# Fitting a minibinder to NEDD8

The ubiquitin-like protein NEDD8 poses a problem of mixed chemistry. A hydrophobic patch on its sheet lies among basic side chains, and in the sequence used here the C-terminal loop continues into a short helix. A binder must cover nonpolar surface while satisfying the charges and backbone groups nearby.

The target sequence is MLIKVKTLTGKEIEIDIEPTDKVERIKERVEEKEGIPPQQQRLIYSGKQMNDEKTAADYKIQGGSVLHLVLALRGGSTPHSCSIHLSSLS

The starting 80-residue binder is PLEYLSEEEFREAIRILYGFREFLRDFLEAGNSPEDLREIFSREEIEFYIRLFEIVKERTESEEEKRIAEYLIRILRRLL

This is the structural model for those sequences.
């Protein structure tokens, strides 16, 4: 089934998943498309952060569902894959 | 000290401004409250977005972007 992943930078990507896919597998698909390590990814569906150990079916994700991708700050001050370097924030 | 964004960095900040507003809209429409953002973002991340959106507010020529920045800053400051 096809789902959309929206990033905070305005990107939308489509990924093909199965209901039995774990969230960790979903993050691997995102890595294939965007180059972002799964450890830096937070996937949010219906306002809740998704657990890596659960499946798409556990969250009732369907074809056309929209997930939000939020990137963890790497090293404190800048989200991973964000082009902004805000050294004054640290 | 204040940090200035390059033109490319500022364009990315604008993209983040709109992306964050879209995320927040979906987040609230799902039945969450603004306070639930603490479950998604760390304090450091909230401070990062506040600083970023303050730069947008100060620097943008768009009244729409100023209004969005002011709104997002107001929401995020309550989480600190």
């Amino acid at each position: 089934m096809l789902i959309k992943v929206k990033t905070l930078t305005g990107k939308e990507i489509e990924i093909d998943i199965e209901p039995t896919d774990k969230v960790e597998r979903i993050k691997e698909r995102v890595e294939e498309k965007e180059g972002i390590p799964p450890q830096q990814q937070r996937l949010i569906y219906s306002g809740k952060q998704m657990n890596d150990e659960k499946t798409a079916a556990d969250y009732k994700i369907q074809g056309g569902s929209v997930l939000h991708l939020v990137l963890a700050l790497r090293g404190g001050s800048t989200p991973h894959s964000c082009s902004i370097h805000l050294s004054s924030l640290s | 000290p204040l940090e200035y964004l390059s033109e490319e960095e500022f364009r990315e900040a604008i993209r983040i401004l709109y992306g964050f507003r879209e995320f927040l809209r979906d987040f609230l429409e799902a039945g969450n409250s603004p306070e639930d953002l603490r479950e998604i973002f760390s304090r450091e991340e909230i401070e990062f977005y506040i600083r970023l959106f303050e730069i947008v507010k100060e620097r943008t020529e768009s009244e729409e972007e100023k209004r969005i920045a002011e709104y997002l800053i107001r929401i995020l400051r309550r989480l600190l």

All structures and effects described here come from computation, and none from experiment.

Initially, binder Phe23, Ile40 and Phe41 cover the target's patch of Leu8, Ile44, His68 and Val70. Binder Glu22 and Glu45 pair with target Lys6 and Arg42, respectively. Each candidate is built on the running best and compared with it.

## Helix 3 and the target's C-terminal stretch

The first candidate changes Ile16 to Leu in helix 1 and Glu44 to Tyr in helix 3. It is predicted to bind better and becomes the running best. Leu16 rests against target Leu8, which isoleucine only grazed. Where Glu44 made marginal contact, the tyrosine lies along target Leu73, Arg74, Gly75, Thr78 and Pro79 and hydrogen-bonds to His85. A broad ring with a polar tip plausibly suits this loop, though the substitutions are not separated. The binder also repositions, and its Glu3 gains hydrogen bonds to target Ser81 and Cys82.

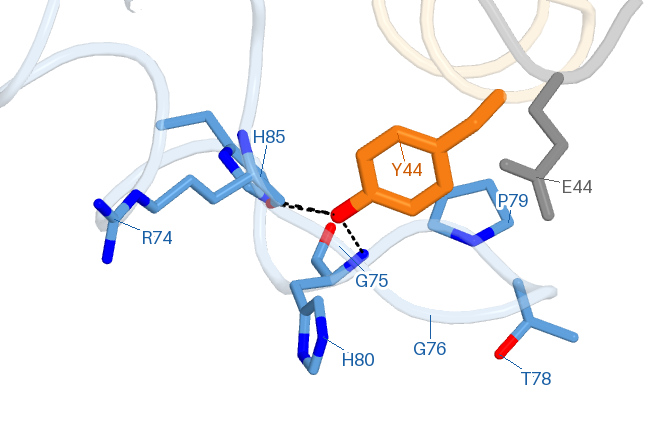
Glu44 to Tyr beside target Arg74, Gly75, Pro79 and His85, with the old side chain gray, the new one orange and target residues blue. Each close-up shows one of several predicted models, with close polar atoms joined by dashes; the description keeps to bonds found in a majority of the models.

Next come Phe20 to Ile in helix 1, with Glu45 to Thr and Leu52 to Gln in helix 3. Predicted binding is greatly reduced. Position 20 still meets target Leu8, but Thr45 loses both the salt bridge to target Arg42 and the hydrogen bond to the Leu73 backbone. Polar Gln52 gives up leucine's contacts with target Cys82 and Leu86. Either loss could matter.

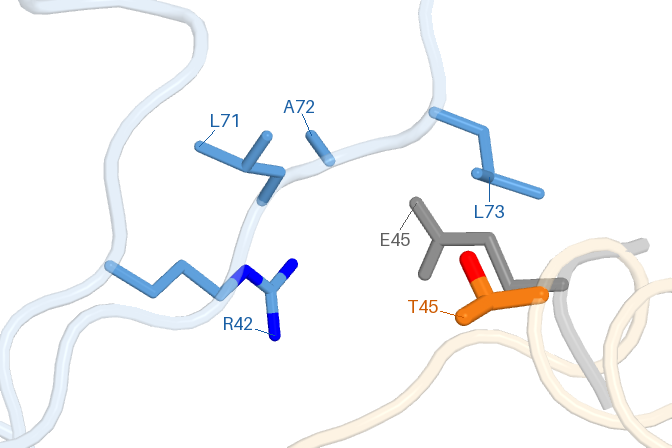
Glu45 to Thr, with target Arg42 and Leu73.

With Glu3 to Leu in the N-terminal loop and Phe23 to Tyr in helix 1, the candidate is far less likely to bind, by the model. Leu3 touches target Pro79 and Cys82, but its side chain cannot replace glutamate's hydrogen bonds. Tyr23 loses target Ile44, perhaps because a hydroxyl fits poorly on this hydrophobic patch.

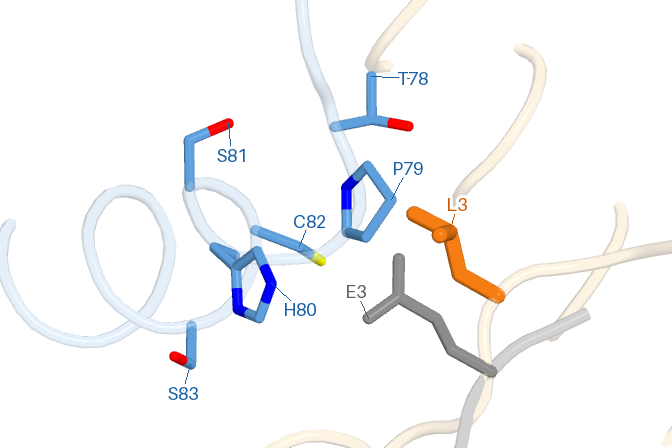
Glu3 to Leu, near target Pro79, Ser81 and Cys82.

Combining Glu9 to Leu in helix 1 with Glu45 to Trp is predicted to be highly damaging. Leu9 weakens the contact with target Ser83. Trp45 still touches target Leu73 but forfeits the backbone hydrogen bond and the Arg42 salt bridge, and the binder moves. Bulk seems a poor replacement for charge here.

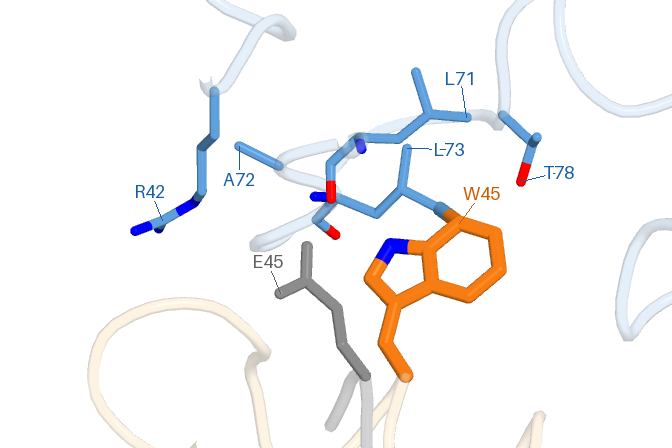
Glu45 to Trp, with target Arg42 and Leu73.

Ala13 to Glu in helix 1 and Arg51 to Gln in helix 3 give a candidate predicted to bind much more weakly. Position 13 is marginal before and after, while Gln51 loses arginine's contact with target Cys82. The binder settles differently and its Glu3 loses its hydrogen bonds, but the local changes hardly explain so large an effect.

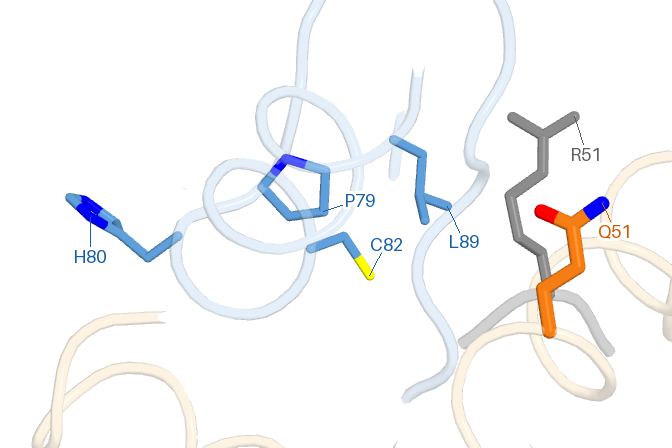
Arg51 to Gln, near target His80 and Cys82.

## The loop before helix 3

Ser42 to Thr, a lone substitution in this binder loop, is predicted to be advantageous and joins the running best. Serine had no stable contact, and threonine only brushes target Arg42. Elsewhere, binder Glu9 gains a hydrogen bond to target Ser83 and binder Arg51 one to the His80 backbone, although Glu3 loses its bond to Ser81. The benefit may be indirect, with the branched side chain adjusting the loop.

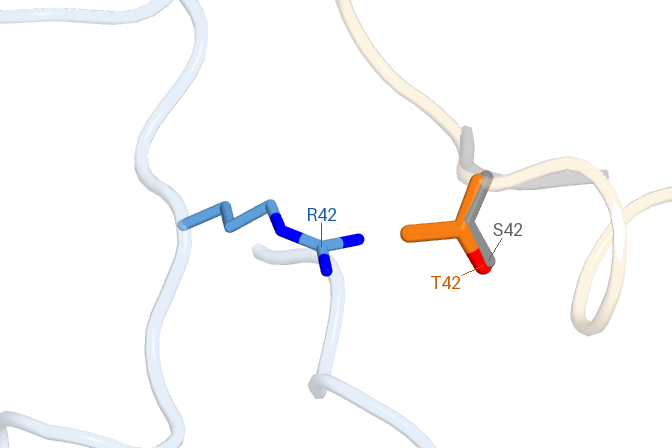
Ser42 to Thr, beside target Arg42.

## The sheet patch and its flanks

The following candidate carries Glu3 to Ala, plus Phe23 to Trp and Ala30 to Gly in helix 1. It is predicted to bind far worse. Ala3 no longer engages target residues 81 to 83, and Gly30 loses target Ser46. The larger Trp23 reaches target Val70 but leaves Ile44, and binder Asp26 loses its hydrogen bond to His68. The blame cannot be apportioned.

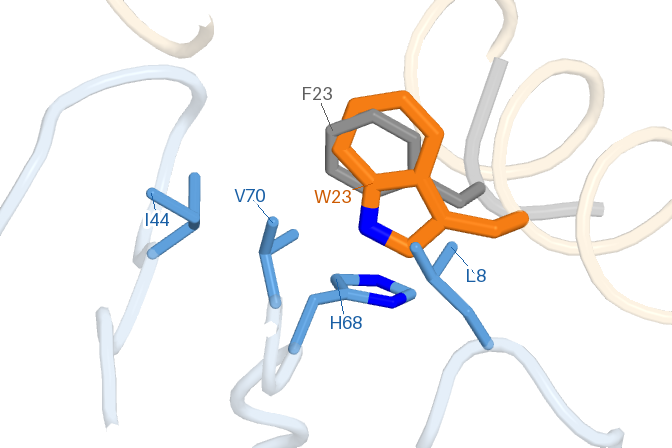
Phe23 to Trp, among target Leu8, Ile44, His68 and Val70.

When Glu3 to Ala is paired with Tyr44 to Pro, predicted binding falls sharply. Proline retains none of tyrosine's contacts and may also disturb helix 3. In the rearranged complex, Ala3 touches target Leu89, having lost glutamate's hydrogen bonds to the Cys82 and Ser83 backbone.

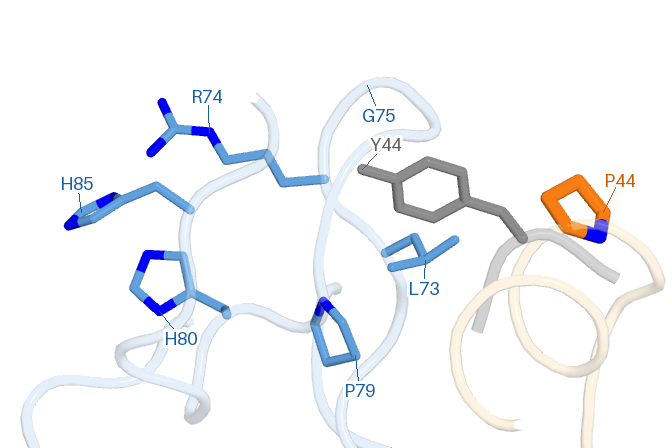
Tyr44 to Pro, with target Leu73, Pro79, His80 and His85.

Phe23 to Leu, with Phe48 to Met and Leu52 to Ile in helix 3, makes binding much less likely, by the model. Leu23 keeps phenylalanine's partners. Met48, however, retains target Leu73 but trades Cys82, His85 and Leu89 for Leu86, while Ile52 moves from Cys82 and Leu86 to Ile84 and Leu89. Since all three remain hydrophobic, shape appears to matter.

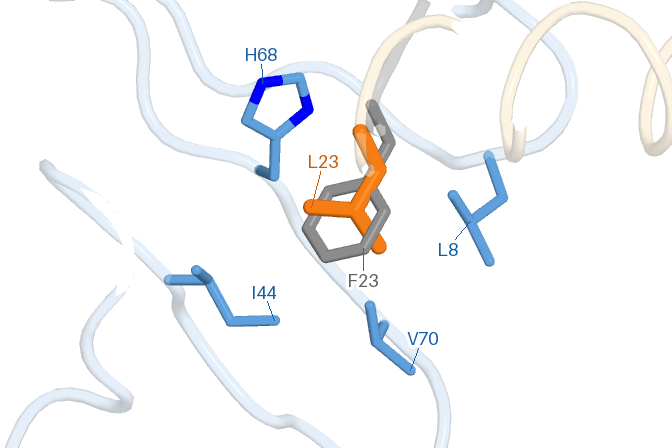
Phe23 to Leu, among target Leu8, Ile44, His68 and Val70.

## Along helix 1

Arg15 to Met, Phe20 to Leu and Ala30 to Leu are together predicted to be very damaging. The positions keep their respective target neighbors, Thr9, Leu8 (faintly) and Ser46, so direct contacts do not explain the result. Farther away, binder Glu3 and Glu9 lose their hydrogen bonds to target Ser83.

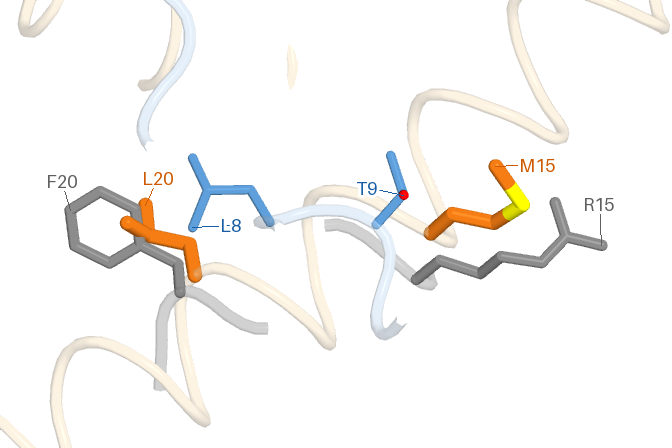
Arg15 to Met and Phe20 to Leu, near target Leu8 and Thr9.

Another candidate combines Glu8 to Arg, Glu12 to Val and Phe27 to Val. It is predicted to bind more tightly and becomes the running best. Position 8 makes no lasting contact in either form. Val12 gives up target Thr9 but keeps Leu86 and Ser90, and a nonpolar group may suit that leucine better than a carboxylate does. Val27 still meets target Gly47, and its smaller size may be what allows binder Asn32 a new hydrogen bond to the Ser46 backbone.

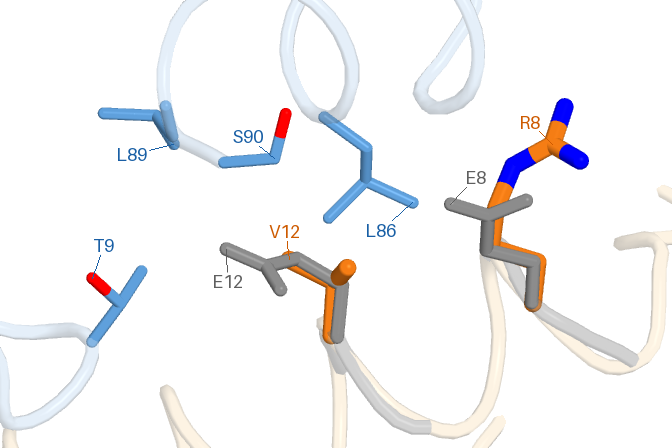
Glu12 to Val and Glu8 to Arg, with target Thr9, Leu86 and Ser90.

## Charged and polar contacts

Glu22 to Arg in helix 1, with Tyr44 to Glu and Glu45 to Arg, is predicted to bind much worse. Arg22 replaces a salt bridge with a like charge beside target Lys6, and Glu44 loses all of tyrosine's contacts. Arg45 finds the target's Leu71 backbone and Leu89 but cannot pair with Arg42. Repulsion and lost packing may both contribute.

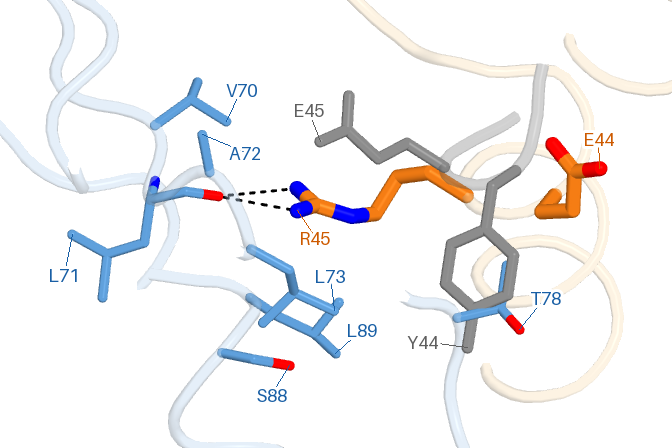
Glu45 to Arg and Tyr44 to Glu, near target Leu71, Leu73 and Leu89.

Arg15 to Leu and Glu22 to Phe, both in helix 1, leave predicted binding essentially unchanged, and the running best stands. Leu15 keeps the contact with target Thr9. Phe22 exchanges the salt bridge for nonpolar contact with target Lys6 and His68, which suggests that this ion pair is replaceable.

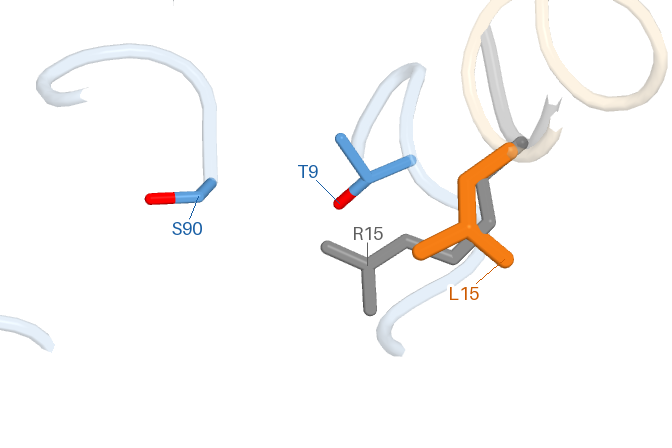
Arg15 to Leu, near target Thr9 and Ser90.

## Contacts around the target's short helix

A candidate with Tyr44 to Arg, Phe48 to Tyr and Leu52 to Lys is predicted to bind more weakly. Arg44 offers a hydrogen bond to the target's Gly76 backbone in place of the ring's broad contact. Tyr48 only skims the target helix, and Lys52 keeps Leu86 but loses Cys82. Added polarity seems to loosen this face.

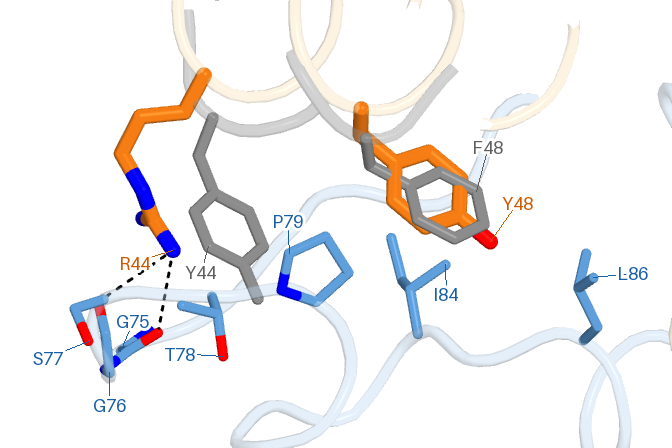
Tyr44 to Arg and Phe48 to Tyr, with target Gly76, Pro79, Ile84 and Leu86.

With Glu9 to Ala and Leu16 to Trp in helix 1, predicted binding is reduced. Ala9 touches target Leu86 but loses the hydrogen bond to Ser83. Trp16 meets the same target Leu8, Thr9 and Leu89 as leucine, while binder Val12 loses Leu86 and Ser90, possibly through crowding.

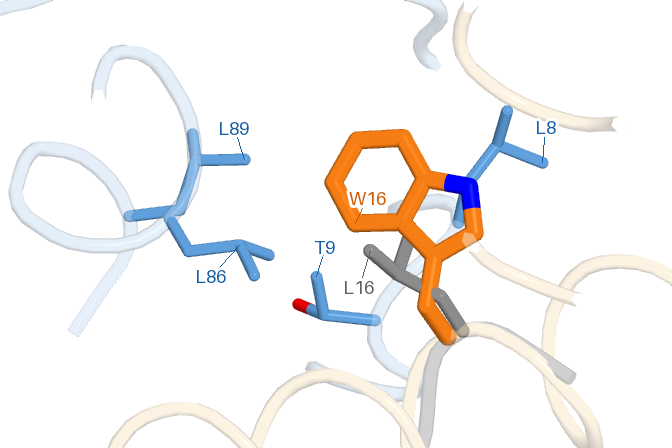
Leu16 to Trp, among target Leu8, Thr9, Leu86 and Leu89.

Glu3 to Asp and Asn32 to Asp, both in binder loops, make a candidate that is less likely to bind, by the model. Asp3 touches target Ser81 but seems too short to keep the hydrogen bonds to the Cys82 and Ser83 backbone. Asp32 turns a hydrogen bond with target Lys48 into a salt bridge, yet loses the bond to Ser46.

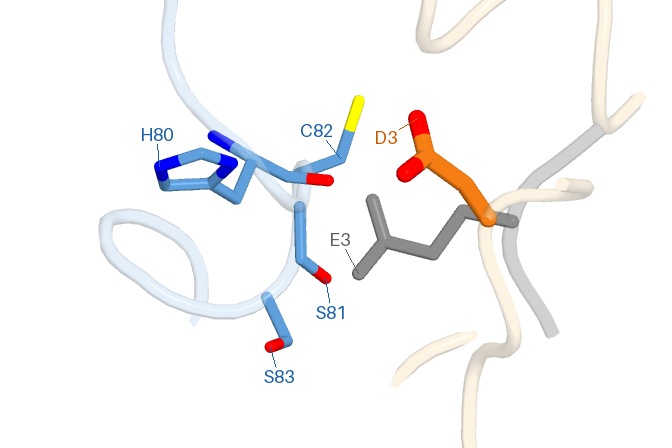
Glu3 to Asp, near target Ser81, Cys82 and Ser83.

## What the target asks of a binder

The best design carries Glu8 to Arg, Glu12 to Val, Ile16 to Leu, Phe27 to Val, Ser42 to Thr and Glu44 to Tyr. It is predicted to bind far better than the start, and its interface is modelled with confidence.

Its sequence is PLEYLSEREFRVAIRLLYGFREFLRDVLEAGNSPEDLREIFTRYEIEFYIRLFEIVKERTESEEEKRIAEYLIRILRRLL

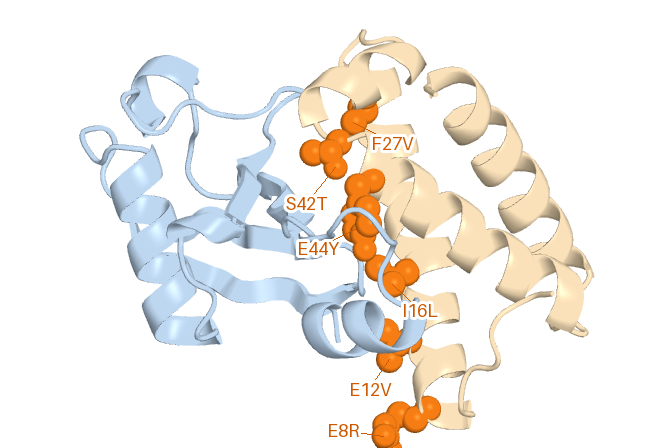
The final complex, with the target pale blue, the binder pale orange and side chains that differ from the start shown as orange spheres.

Because most substitutions come in groups, individual preferences are inferences. Over the target's Leu8, Ile44 and Val70 patch, the predictions favor hydrophobic cover from binder Leu16, Phe23, Ile40 and Phe41. Along the target's C-terminal loop and helix, they favor tyrosine at binder position 44, phenylalanine at 48 and leucine at 52. Valine is accommodated at 12 and 27, and threonine at 42 improves predicted binding on its own.

The favored polar anchors are binder Glu45, against target Arg42 and the Leu73 backbone, and binder Glu3, which reaches the backbone of Cys82 and Ser83. Binder Glu9, Asp26, Asn32 and Arg51 add hydrogen bonds, while positions 15 and 22 can accept nonpolar side chains. The predictions argue against removing or shortening the anchoring glutamates, placing positive charge beside target Lys6 or Arg42, and replacing the rings at binder positions 23, 44 and 48, even with close chemical relatives.